# Changing a minibinder against an Imm33 domain protein

The target is an immunity protein Imm33 domain-containing protein from Myxococcus.

Target sequence: MRVAVARDIREGVMPVNGLRHAVKQGGVGWFIWPGEGPLCQDTDYFVPVCIEHLDTWCPLALPFLGLPPGWRFLTDGPYVDMWFDQKIYDLPID

Starting binder: MKEKILELVEKVNKYAEEFEIKIYLEDNHLALEFKDSDGNYKAAVLNKDTGEVFLEFPGLDDNHPIVKEIKEYLEEFAKEIKEANQ

All structures and binding changes here are a computational model's predictions, not measurements.

## Design 1

What does K2R/L25N do to the starting binder?

Prediction: It is predicted to bind much more weakly. The binder's Lys2 originally rests on target Pro63, while Leu25 packs against target Val80 and hydrogen-bonds to it backbone to backbone. The variant finds no reliable pose. Polar asparagine may suit Val80 poorly, though either change could be responsible.

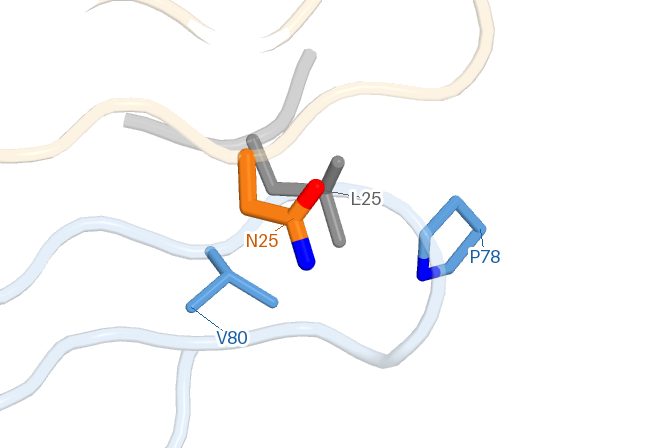
L25N near target Pro78 and Val80, with the old side chain gray, the new one orange and target residues blue. In every panel, a dashed line is a polar contact in that particular model; the text goes by what most predictions agree on, which may be fewer bonds.

## Design 2

How does the starting binder fare with K2M/N13D/I21T?

Prediction: This design is predicted to bind more tightly and becomes the current lead. In the first helix, Met2 touches target Phe64 as well as Pro63, plausibly a better nonpolar match than lysine. Asp13 keeps a hydrogen bond to target Trp71 but stops packing against it. Loop residue Thr21 preserves the contacts with target Trp71 and Phe84. No single change can take the credit.

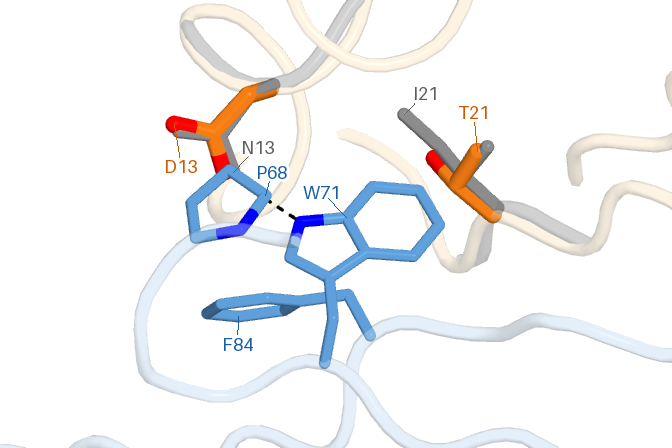
I21T and N13D with target Pro68, Trp71 and Phe84.

## Design 3

What follows from V9I/L25F?

Prediction: Weaker binding is predicted, so the current lead stays. The binder's Ile9 adds target Met82 to valine's contacts with Leu67, Pro68 and Trp71, and Phe25 still meets target Val80. These contacts do not explain the decline.

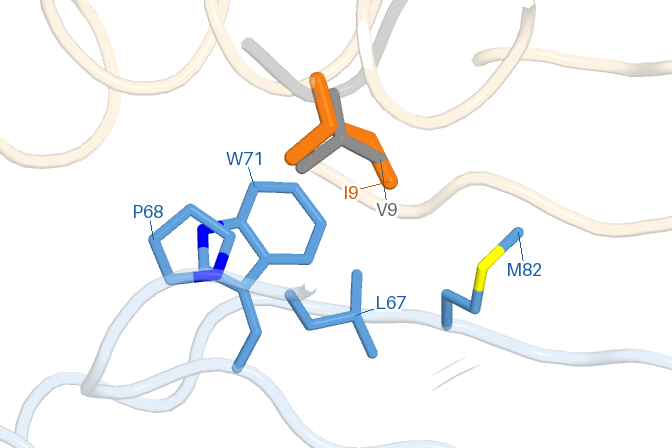
V9I with target Leu67, Pro68, Trp71 and Met82.

## Design 4

Does K22R, in the binder's first strand, matter?

Prediction: The design is predicted to bind more tightly and is carried forward. Like lysine, Arg22 forms a salt bridge with target Asp81 and lies against Trp83. Its broad, flat charged group may suit these neighbors better, although it adds no new partner.

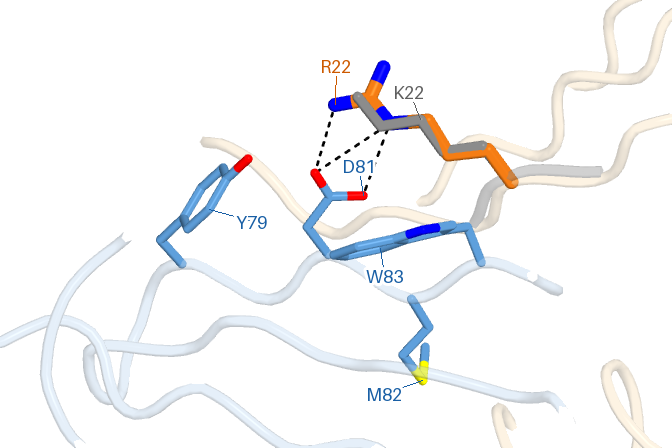
K22R with target Asp81 and Trp83.

## Design 5

What happens with D13S, in the first helix?

Prediction: The binder is expected to bind more weakly, and the change is dropped. Ser13 keeps the hydrogen bond to target Trp71 but no longer reaches Pro68, suggesting that serine is too short. A new hydrogen bond from binder Arg22 to target Tyr79 does not compensate.

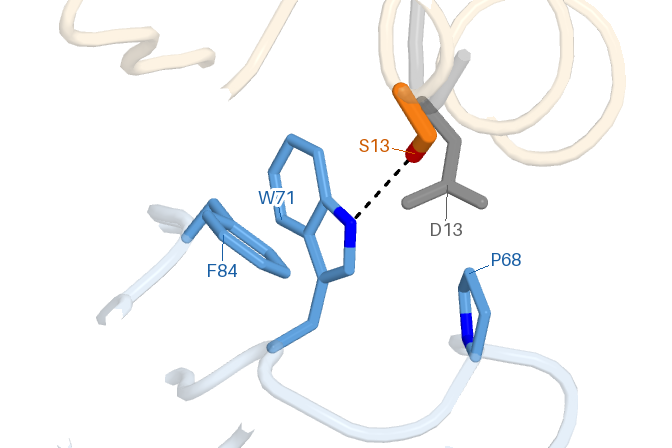
D13S with target Pro68, Trp71 and Phe84.

## Design 6

How does I5R/L25V compare with the current lead?

Prediction: It is predicted to bind far more weakly, with no dependable pose, and is set aside. Arginine puts a charge where the binder's Ile5 lay against nonpolar target Met82, and valine shortens the side chain beside target Val80. Either could be disruptive.

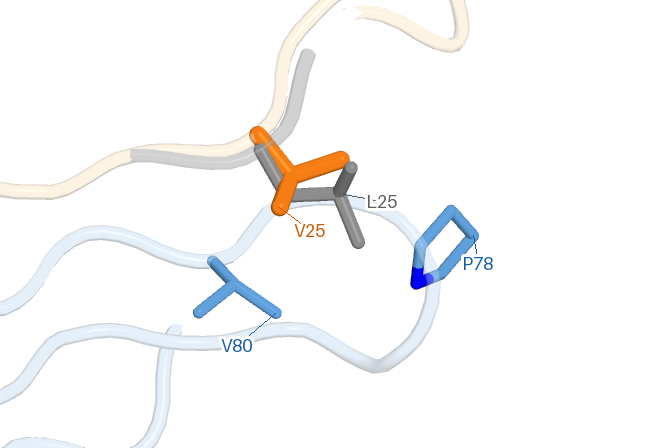
L25V with target Pro78 and Val80.

## Design 7

What does V9F/E17Y do in the first helix?

Prediction: Tighter binding is predicted, making this the current lead. The binder's Phe9 extends to target Met82 while retaining Leu67, Pro68 and Trp71. Glu17 sat near target Asp90, a like charge. Tyr17 instead packs against and hydrogen-bonds to Asp90, keeps touching target Phe84, Gln86 and Tyr89, and makes a backbone hydrogen bond to Gln86. Fuller packing and relieved repulsion may both help, even as binder Leu6 and Val12 lose contacts.

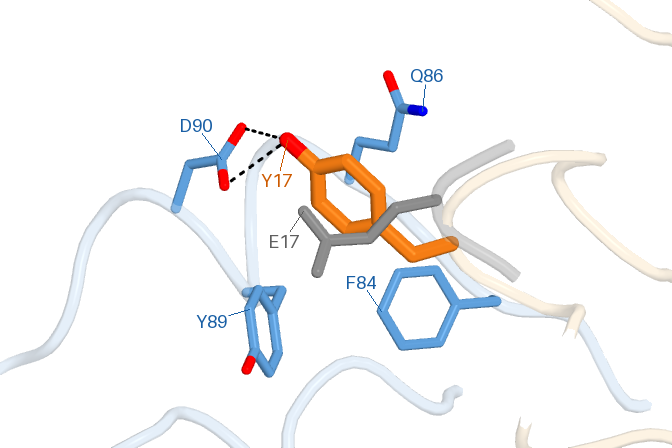
E17Y with target Phe84, Gln86, Tyr89 and Asp90.

## Design 8

What comes of L6I/V12A/A16T, along the same helix?

Prediction: This combination is predicted to bind much more weakly and is discarded. Binder positions 6 and 12 have little target contact before or after. Thr16 meets target Trp71 and Phe84 as alanine did, but binder Tyr17 loses Phe84 and its backbone bond to Gln86, and Ile5 loses target Met82. Threonine's bulk may displace the helix.

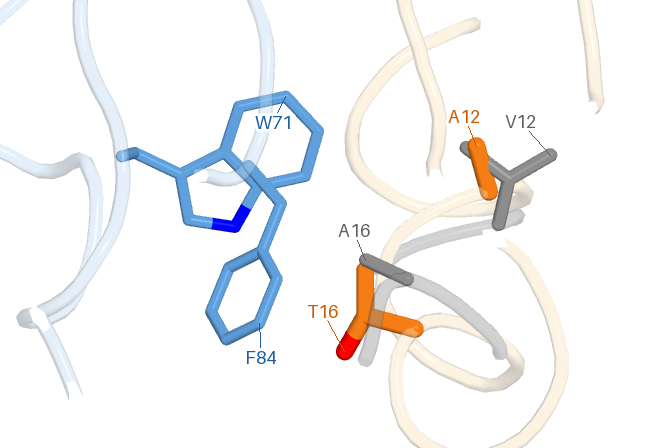
A16T and V12A with target Trp71 and Phe84.

## Design 9

How does M2Y/L6H/R22E fare?

Prediction: The current lead stands, as the variant is predicted to bind far more weakly. The binder's Tyr2 gains hydrogen bonds to target Thr75 and Gly77, and His6 gains one to Pro63. However, Glu22 replaces the salt bridge to target Asp81 with a like-charge pairing, a likely but unisolated cause. Binder Ile5 and Tyr17 also lose contacts.

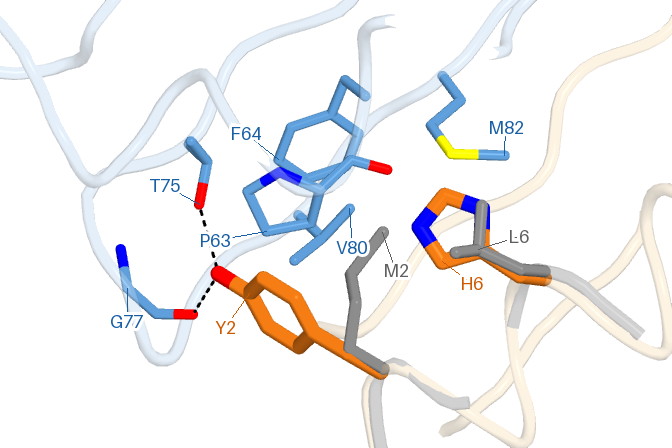
M2Y and L6H with target Pro63, Phe64, Thr75 and Gly77.

## Design 10

What is the effect of F9A?

Prediction: The design is predicted to bind more weakly, so Phe9 stays. Alanine touches only target Trp71, giving up Leu67, Pro68 and Met82. Binder Leu6 and Val12 regain contacts, but apparently cannot replace the ring on this hydrophobic patch.

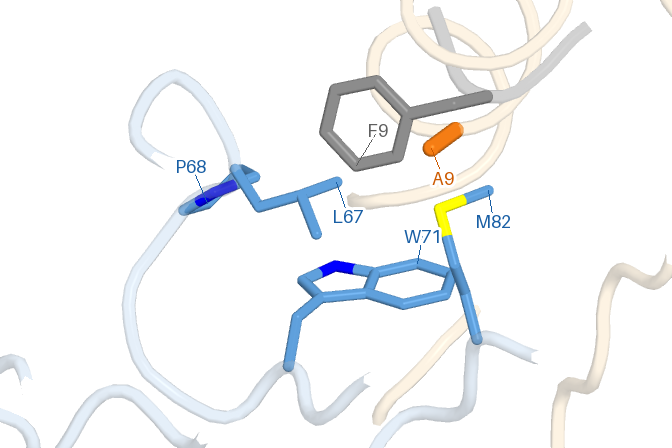
F9A with target Leu67, Pro68, Trp71 and Met82.

## Design 11

What does A16T do alone?

Prediction: Much weaker binding is predicted, and Ala16 is kept. The binder's Ile5 and Tyr17 lose the same contacts as in design 8, so this change suffices to cause those losses. The space against target Trp71 and Phe84 seems ill suited to a branched, polar side chain.

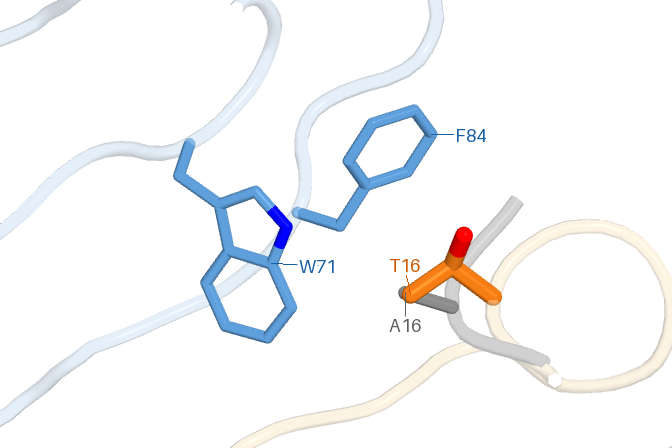
A16T with target Trp71 and Phe84.

## Design 12

And what about A16D/E20N?

Prediction: This pair is predicted to bind more weakly and is not adopted. The binder's Asp16 leaves target Trp71 and Phe84, perhaps because a charge suits those rings poorly. In the loop, Asn20 gives up target Gln86 and only grazes Phe84. Binder Asp13 and Tyr17 each lose a hydrogen bond, despite new packing elsewhere.

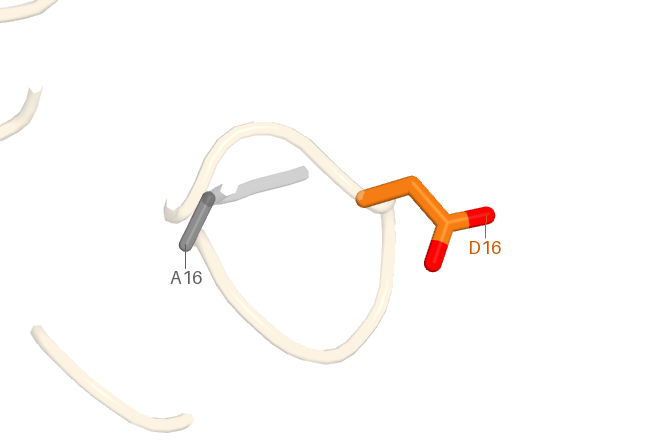
A16D, with the old binder laid onto the new pose and no target residue near enough to draw.

## Design 13

How does the binder respond to E10Q/V12A/I23V?

Prediction: It is expected to bind more weakly, leaving the current lead in place. Binder positions 10 and 12 make no lasting target contact. Val23 keeps the backbone bond to target Met82 and adds packing there, while binder Phe9 loses Met82 and Tyr17 loses some contact with target Gln86 and Asp90. The helix may shift, but the responsible change is unclear.

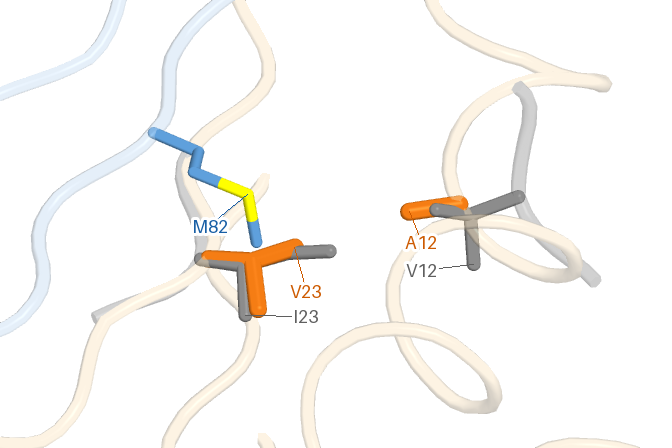
I23V and V12A with target Met82.

## Design 14

What results from M2N/R22I?

Prediction: The variant is predicted to bind much more weakly and is dropped, with no convincing pose. Asparagine puts a polar group where the binder's Met2 met target Pro63 and Phe64, and isoleucine cannot form a salt bridge with target Asp81. Both could contribute.

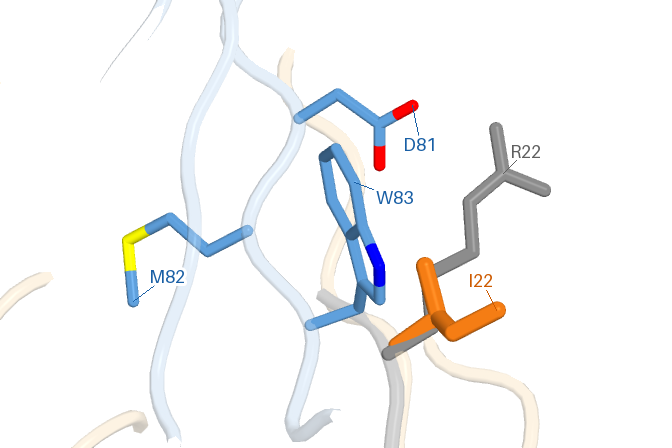
R22I, with the variant laid onto the earlier pose, beside target Asp81, Met82 and Trp83.

## Design 15

Does I5L/Y24A alter binding?

Prediction: Binding is predicted to stay about the same, and the current lead is retained. The binder's Leu5 keeps target Val80 but loses Met82. Ala24 still touches target Asp81, suggesting that this strand position can do without a ring.

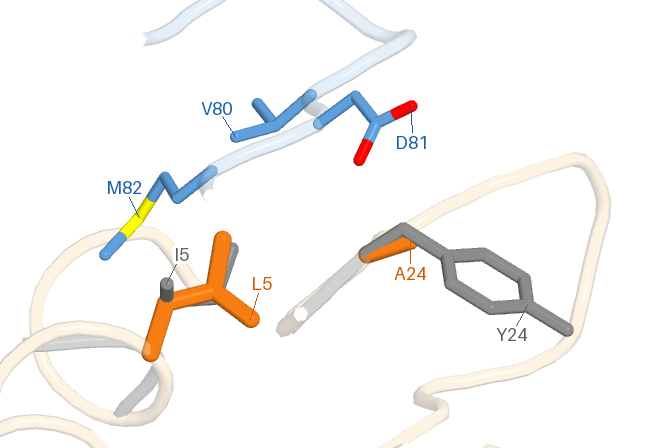
I5L and Y24A with target Val80, Asp81 and Met82.

## Design 16

What does Y24F/L55Y do?

Prediction: This design is predicted to bind more tightly and becomes the current lead. The binder's Phe24 lacks tyrosine's hydroxyl but still rests on target Asp81. Position 55, in the fourth strand, has no stable target contact either way. The contacts leave the gain unexplained.

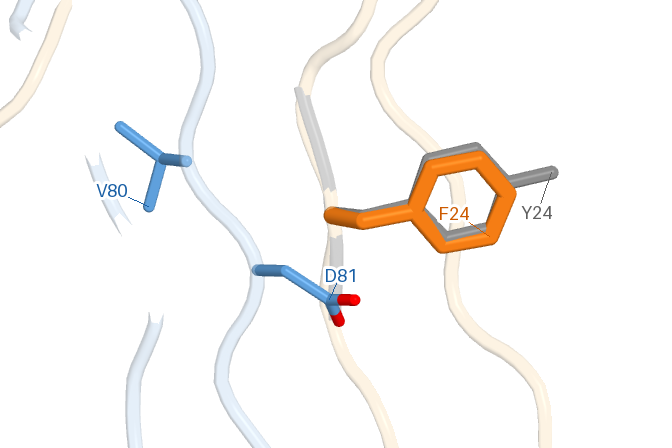
Y24F with target Val80 and Asp81.

## What this target wants

Design 16 is the best overall, carrying K2M/V9F/N13D/E17Y/I21T/K22R/Y24F/L55Y. It is predicted to bind much more tightly than the start, with a confidently modelled interface.

Final binder: MMEKILELFEKVDKYAYEFETRIFLEDNHLALEFKDSDGNYKAAVLNKDTGEVFYEFPGLDDNHPIVKEIKEYLEEFAKEIKEANQ

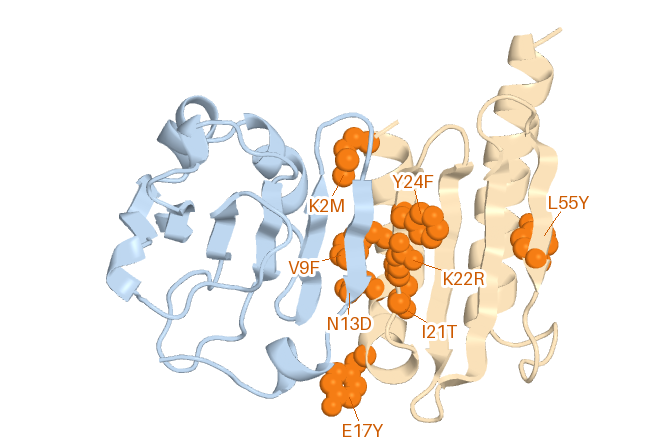
The final complex, with the target pale blue, the binder pale orange and side chains that differ from the start as orange spheres.

The predictions favor a binder that pairs a strand with the target and covers the adjoining hydrophobic surface with a helix. Binder positions 21, 23 and 25 make backbone hydrogen bonds to target Phe84, Met82 and Val80. Position 22 favors a positive charge, preferably arginine, beside target Asp81, while position 24 appears more tolerant.

Along the binder's helix, the predictions favor nonpolar side chains at 2 and 5, a large hydrophobic ring at 9, and small alanine at 16 against target Trp71 and Phe84. Position 13 suits a hydrogen-bonding partner for Trp71 that is longer than serine, and 17 suits tyrosine beside target Asp90. Several of these preferences rest on combined changes.

Avoid threonine at binder position 16, alanine at 9 and serine at 13. More tentatively, avoid charge at 5 or 16, acidic residues facing target Asp81 or Asp90, and replacing binder Leu25, since every design that does so is predicted to bind more weakly.